# Fitting a nanobody to a charged and aromatic surface

A surface that mixes acidic, basic and aromatic side chains poses a chemical problem. Charged groups give up water on binding and need polar partners in return, while neighboring rings need close nonpolar contact. Here such a site belongs to a DUF7716 domain-containing protein from Sorangium, and the binder is a nanobody.

Target sequence: MGTPLLKEVLQNWQKYEPDDDIYVPSGTIVTLDTPVTILPFDRHRPRRFEDLEYILSFEQVRDAIVGLEAQLRRETSAEERLAAVLHYARYDAFIDPQHVSVGRLRE

Starting nanobody: QVQLQESGGGLVQPGGSLRLSCAASGSISSFRLLGWYRQPPGKQREWVATILRSGKISYADSVKGRFAISRDNAKNTVYLQMNDLKPEDTAVYYCNAYNPRSDSWGQGTQVTVSS

Predicted structure:
Amino acid sequence: MGTPLLKEVLQNWQKYEPDDDIYVPSGTIVTLDTPVTILPFDRHRPRRFEDLEYILSFEQVRDAIVGLEAQLRRETSAEERLAAVLHYARYDAFIDPQHVSVGRLRE
Amino acid sequence: QVQLQESGGGLVQPGGSLRLSCAASGSISSFRLLGWYRQPPGKQREWVATILRSGKISYADSVKGRFAISRDNAKNTVYLQMNDLKPEDTAVYYCNAYNPRSDSWGQGTQVTVSS
Repeated sequence: MGTPLLKEVLQNWQKYEPDDDIYVPSGTIVTLDTPVTILPFDRHRPRRFEDLEYILSFEQVRDAIVGLEAQLRRETSAEERLAAVLHYARYDAFIDPQHVSVGRLRE
Repeated sequence: QVQLQESGGGLVQPGGSLRLSCAASGSISSFRLLGWYRQPPGKQREWVATILRSGKISYADSVKGRFAISRDNAKNTVYLQMNDLKPEDTAVYYCNAYNPRSDSWGQGTQVTVSS
């Protein structure tokens, strides 16, 4: 069954269909170890159905990661990608690079 | 929520062409779906054409080969080029911009195809 972990999806985001949507189990804290369900875009599917909750599309994953990497001028880790993606999903806006704790964790 | 305003409708003879424009008050580049719908006289609104953010385009069977949807993200405008118009295309045409959090519709523009 195609239920990859979020880490795998974020590391390999380019291999997925841009219009596909990413769902996570409802009521859970989203981490890199969260299993995800990937479904084709459907404007009539509710954000929450059954025990799943929509977080964003692969187009939005691409925008969040590419936008962050352009600002940082380097590739990003899975942890940085998670932060960018969750920020984008929550605020519908790019994360501020100053709020990605890349260089602050190991000064 | 963006505001949408259609223009370019009017009266045209069968076989003629019109180009509809849908101007948005803000960015359209982030919407999952941009589309055109129409409501013929006395009928329910029906789907005409969709362009997804990825660039994937779909058309209703009744308009394939005659209509072309496009967008210009820099101008925040969606277009519908309508060629070889038929009386059956007479309708109010509506522009739609959709995201899961936002489903915006214009007020519509009348297209009448008549001798």

Residues are numbered sequentially along each chain, without an antibody numbering scheme. All structures and outcomes are computed, and none has been confirmed by experiment. Each variant is compared with the reference, the best design so far, and its mutations are carried forward only if it ranks higher.

## The loops around the target's F41 and R43

The first variant is L52→Y/D103→E. The binder's L52, in CDR2, rests against the target's D19 and F41, while D103, in CDR3, forms a salt bridge with the target's R43. The pair is predicted to weaken binding greatly, and no reliable complex emerges. Both side chains grow, so crowding or a misplaced charge could be responsible.

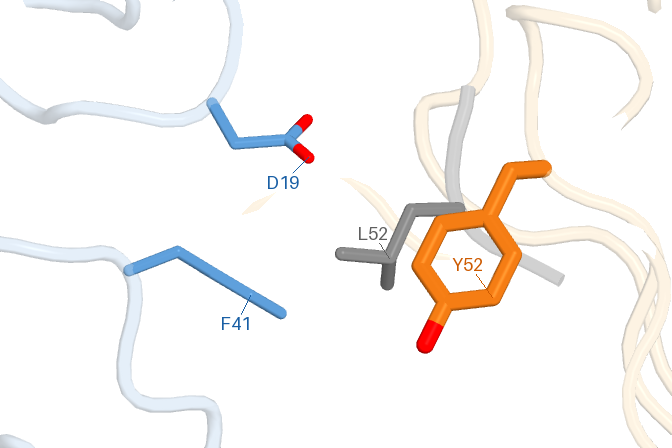
L52→Y beside the target's D19 and F41, with the old side chain gray, the new one orange and target residues blue. The close-ups each come from a single predicted structure, whose polar contacts are dashed; only those that persist from model to model count as bonds in the text.

Next comes S30→I/L33→Y/P100→R. In CDR1, S30 has no lasting contact and L33 lies against the target's F41; in CDR3, P100 lies against the target's Y54. This variant ranks higher and becomes the reference. I30 still finds no steady partner, but Y33 reaches both F41 and R43. R100 keeps the Y54 contact and adds a salt bridge to the target's D21, with hydrogen bonds to Y23 and the R45 backbone. These additions plausibly explain the gain, though no single mutation can be credited.

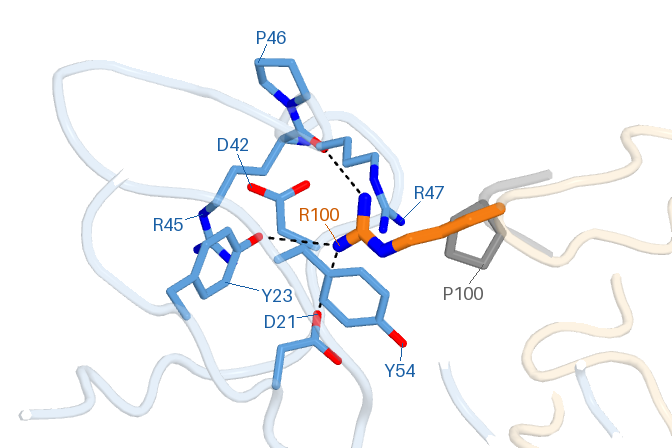
P100→R among the target's D21, Y23, R45, R47 and Y54.

Y33→F/L52→F/Y98→F puts phenylalanine at three binder positions. Y33 and CDR3's Y98 both lean on the target's F41 and R43, and L52 meets D19 and F41. The modelled interface deteriorates sharply, leaving no dependable arrangement to inspect. Either the missing hydroxyls or the extra bulk at 52 might matter.

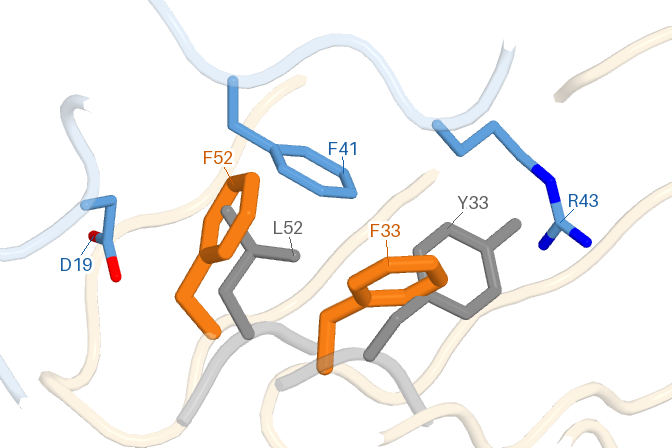
Y33→F and L52→F near the target's D19, F41 and R43.

Y33→L/L52→F/Y98→F alters the same contacts with the target's D19, F41 and R43, this time with leucine at 33. It ranks lower than the reference, though less drastically. All three new residues keep their predecessors' partners, and the binder's K56 gains a salt bridge to D19. Leucine evidently suits this background better than phenylalanine, but the contacts do not explain the remaining loss.

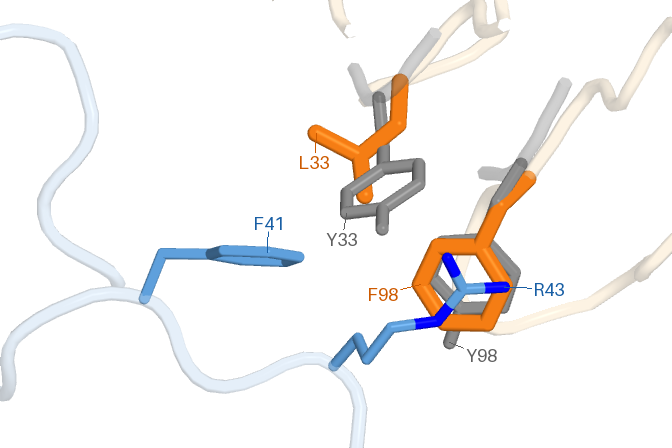
Y98→F and Y33→L beside the target's F41 and R43.

S58→E places an acid at a CDR2 position with no consistent target contact. The mutation is computed to be favorable and joins the reference. E58 only grazes the target's F41 and R43, yet the whole binder shifts. Its R32 gains a salt bridge to D19 and contact with S57, and its framework W47 settles against R43. Meanwhile the binder's Y37 and N96 lose their hydrogen bonds to R43, and Y98 leaves F41. The benefit probably comes through this repositioning, perhaps encouraged by negative charge near R43.

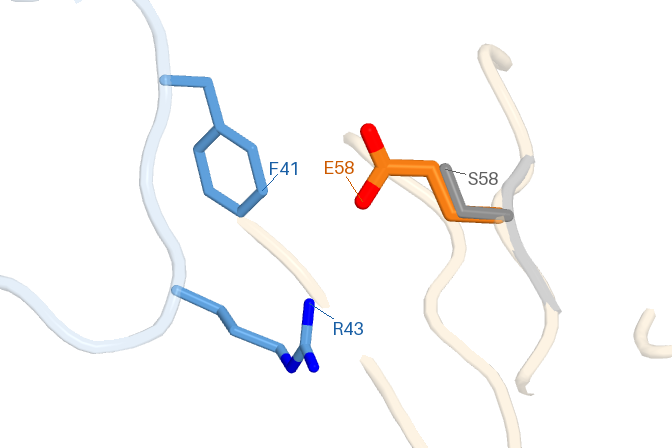
S58→E near the target's F41 and R43, with the old binder laid onto the new pose.

## The acidic patch and the target's Y54 strand

R32→T/L52→G shortens two binder side chains. R32, in CDR1, pairs with the target's D19 and D21, hydrogen-bonds to the D19 backbone and lies along F41, Y54 and S57; L52 covers D19 and F41. The variant ranks far lower and cannot be placed with confidence. Threonine lacks arginine's reach and charge, and glycine has no side chain to pack, so both may contribute.

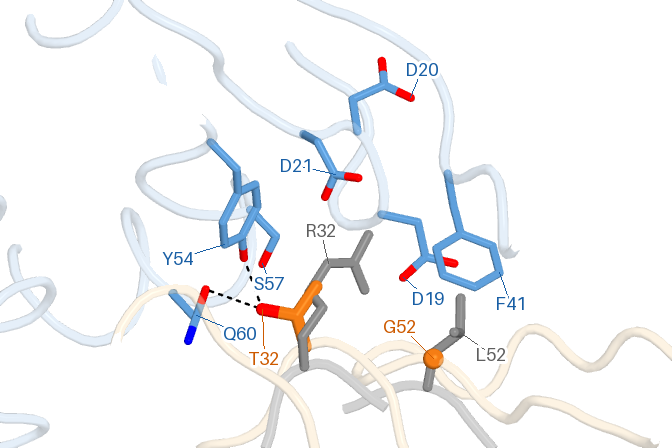
R32→T and L52→G with the target's D19, D21, F41, Y54 and S57.

Now consider I30→S/Y33→I/R100→P. In the shifted pose, the binder's I30 touches the target's D92, and Y33 contacts F41 and R43, hydrogen-bonding to the R43 backbone. R100 forms a salt bridge with E53, lies along R47, Y54 and I55, and hydrogen-bonds to the Y54 backbone and, through its own backbone, to R47. The combination is computed to be strongly unfavorable, with no settled pose. Proline restricts the backbone and cannot donate a hydrogen bond, which may matter in this new position, but the other mutations could be as costly.

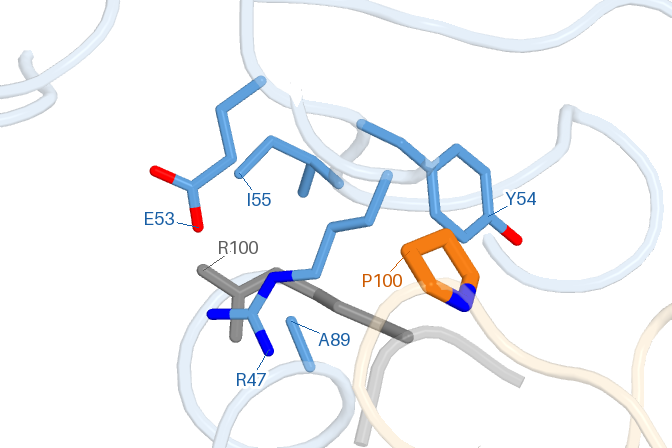
R100→P near the target's R47, E53, Y54 and I55, with the variant laid onto the earlier pose.

I30→M/L52→A/S54→G changes the binder's contact with the target's D92, its packing against D19 and F41, and the hydrogen bond from CDR2's S54 to D19. Binding is predicted to weaken substantially, and the binder's placement becomes uncertain. Trimming two neighbors of D19 together may leave that acid poorly supported, although methionine's part is unknown.

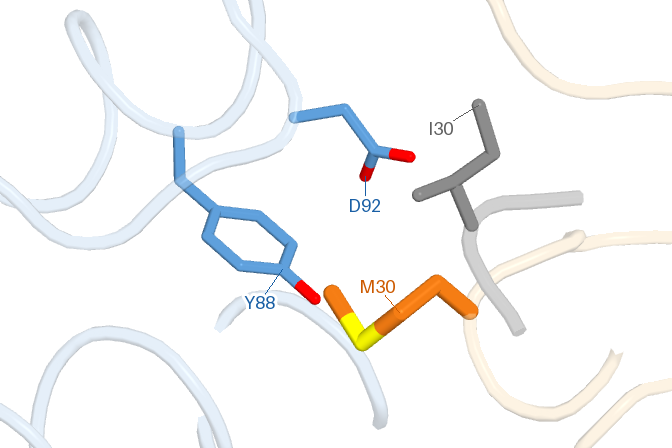
I30→M beside the target's Y88 and D92.

In Y33→F/R53→G/N99→R, the binder's Y33 again starts against the target's F41 and R43, while CDR3's N99 only brushes D92. R53, in CDR2, forms salt bridges with the target's E59 and D63, touches Q60 and hydrogen-bonds to Y88. The result ranks much lower, without a trustworthy complex. Removing the positive partner of those helix acids is a plausible cause, as is losing the tyrosine hydroxyl.

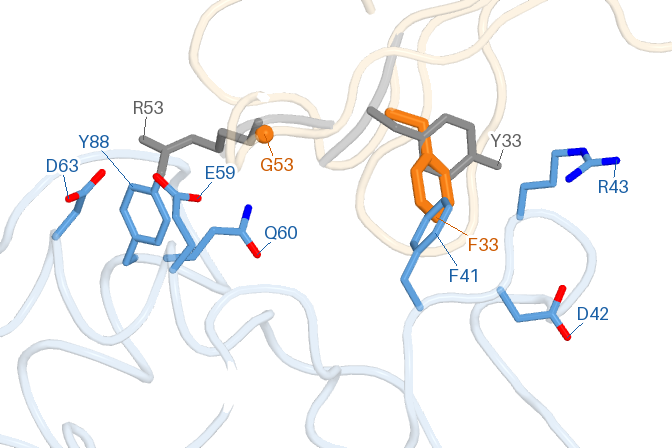
R53→G and Y33→F with the target's F41, R43, E59, D63 and Y88, the variant being laid onto the earlier pose.

Y33→N/R100→Q substitutes amides for the binder's tyrosine at the target's F41 and R43 and its arginine at R47, E53, Y54 and I55. The modelled interface deteriorates markedly. N33 retains only F41. Q100 keeps the backbone bond to R47 and the Y54 contact, and both touches A89 and hydrogen-bonds to its backbone, but it loses E53 and I55. Elsewhere, the binder's R32 loses its salt bridge to D19. These scattered losses may together outweigh the new contacts.

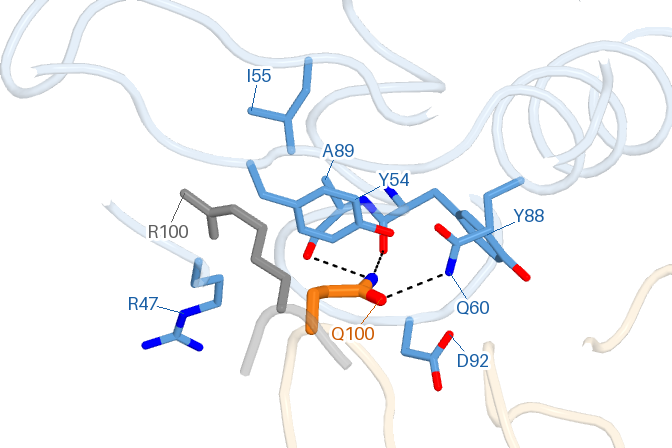
R100→Q among the target's R47, Y54, I55 and A89.

R32→W/R100→M exchanges two binder arginines for hydrophobic residues, the first paired with the target's D19 and D21, the second with E53. This is computed to be highly unfavorable, and no convincing pose is found. Neither replacement can form a salt bridge, and a rigid indole seems a poor match for the aspartates around position 32.

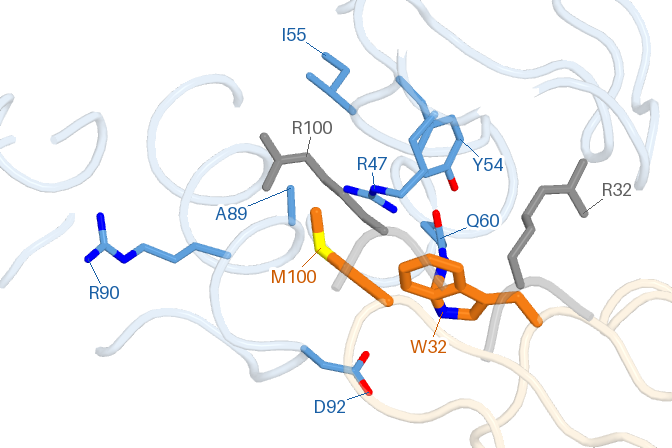
R32→W and R100→M with the target's R47, Y54, I55, Q60 and A89.

L52→F now appears alone, enlarging the binder's side chain against the target's D19 and F41. It ranks far below the reference and yields no reliable structure. The ring may fit this pose badly. Since phenylalanine here kept its contacts in an earlier variant, the fit probably depends on the surrounding residues.

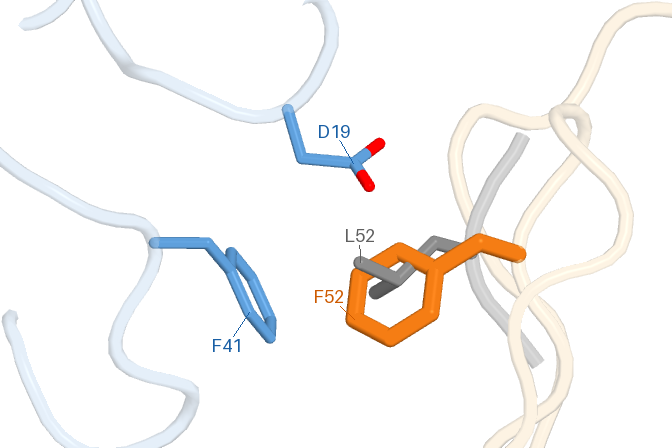
L52→F beside the target's D19 and F41.

Y33→Q/R100→A returns to the binder's tyrosine against the target's F41 and R43, and to the arginine that reaches E53 past R47, Y54 and I55. The pair is predicted to strengthen binding and becomes the reference. Q33 touches only F41. A100 gives up the salt bridge but keeps the backbone bond to R47 and nestles against Y54, I55 and A89. The binder's I30 gains contacts with the target's Y88 and F94 and a backbone hydrogen bond to Q60. Alanine may let the loops seat more closely while removing a positive charge beside R47, though glutamine's share cannot be separated.

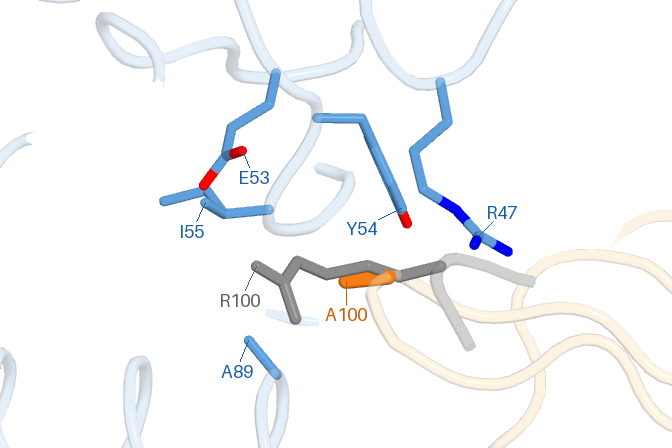
R100→A among the target's R47, E53, Y54, I55 and A89.

A100→L tests a larger hydrophobic group where the binder's alanine meets the target's Y54, I55 and A89. The modelled interface deteriorates severely. L100 keeps Y54, A89 and the backbone bond to R47 but loses I55, and I30 loses Q60, Y88 and F94. Leucine's branched bulk probably disturbs the seating of CDR1 as well. Size alone is an incomplete explanation, because the longer, flexible arginine was accommodated earlier, with its tip reaching an acid.

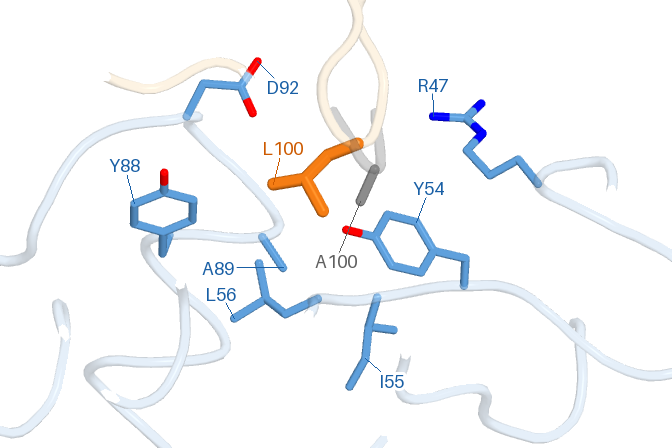
A100→L among the target's R47, Y54, I55, Y88 and A89.

## The target's helices and the edges of the site

R32→T/R53→L/E58→D changes three charged binder residues. R32 now pairs with the target's D19, D21 and E59, R53 with E59 and D63, and E58 lightly touches F41 and R43. Predicted binding weakens greatly, with no well-defined complex. The likeliest reason is that the acidic patch loses both arginine partners, although shortening E58 could add to the cost.

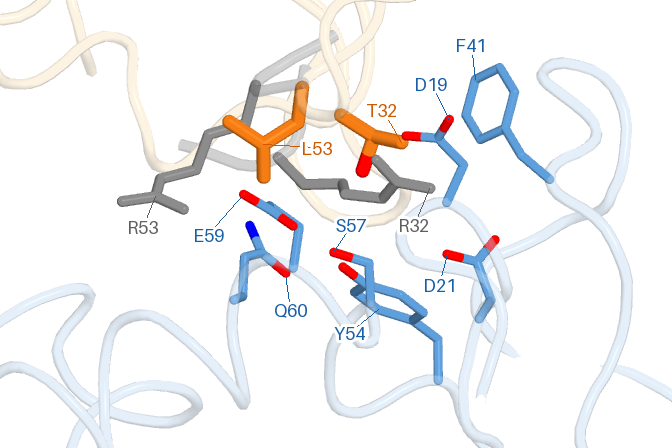
R32→T and R53→L with the target's D19, D21, E59 and Q60.

E58→T/D103→G removes two peripheral binder acids, one skimming the target's F41 and R43, the other skimming R47. The variant ranks far lower, and its docking is unresolved. Such faint contacts do not account for so large an effect. Longer-range attraction to the target's arginines may matter, or glycine may loosen CDR3.

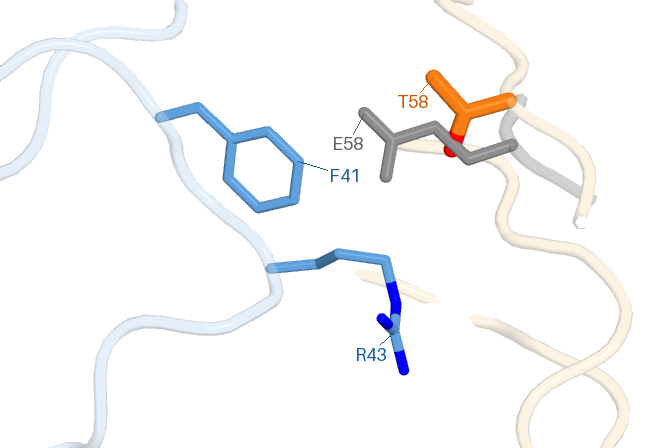
E58→T near the target's F41 and R43.

In F31→R/E58→D/Y98→Q, the binder's F31, in CDR1, starts at the fringe of the target's Q60 and D92, E58 at the fringe of F41 and R43, and Y98 against R47. The set is computed to be very unfavorable. R31 scarcely reaches D92, and neither D58 nor Q98 holds a contact. The binder's N99 gains contacts with Y88 and D92, but I30 loses both, along with its bond to Q60. Losing the ring against R47 and dislodging I30 probably both count.

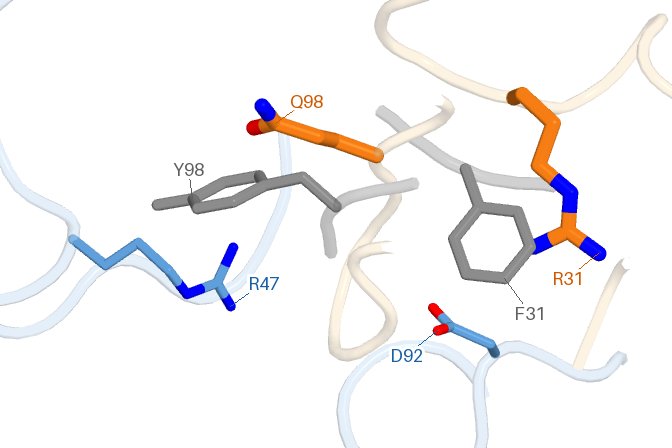
F31→R and Y98→Q near the target's R47 and D92.

## What this target wants from a binder

The best design carries S30→I/L33→Q/S58→E/P100→A. It ranks far above the starting nanobody, and its interface is predicted with confidence.

Final nanobody: QVQLQESGGGLVQPGGSLRLSCAASGSISIFRQLGWYRQPPGKQREWVATILRSGKIEYADSVKGRFAISRDNAKNTVYLQMNDLKPEDTAVYYCNAYNARSDSWGQGTQVTVSS

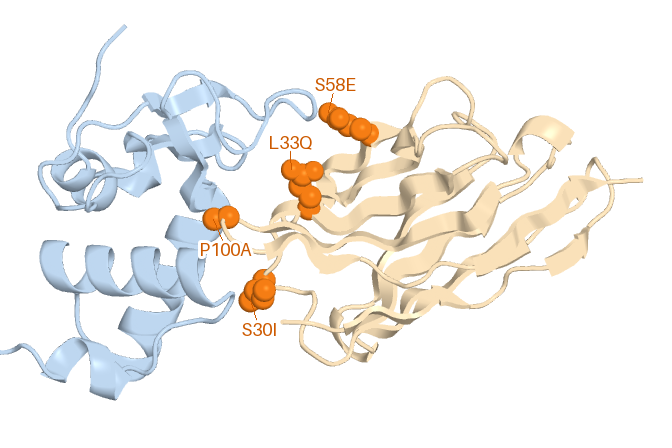
The whole final complex, with the target pale blue, the binder pale orange and side chains that differ from the start shown as orange spheres.

The predictions favor arginines at binder positions 32 and 53, facing the target's D19, D21, E59 and D63, with the binder's S54 hydrogen-bonding to D19. They favor moderate aliphatic groups nearby: I30 against the target's Y88, D92 and F94, and L52 against F41. Glutamine at 33 also covers F41, though that position shows no simple chemical rule. Support for most of these choices comes from contacts and combined mutations.

In CDR3, the modelled interface favors alanine at 100 against the target's Y54, I55 and A89, with the binder's Y98 against R47 and the backbone of N99, A100 and S102 hydrogen-bonding to that same arginine. Glutamate at 58 is favored despite little direct contact, apparently because it helps set a pose in which the binder's W47 meets the target's R43.

In this pose, the clearest things to avoid are phenylalanine at 52 and leucine at 100, each computed to be strongly unfavorable alone. Variants that remove R32 or R53, shrink L52, or replace E58 also rank far lower, always alongside other mutations.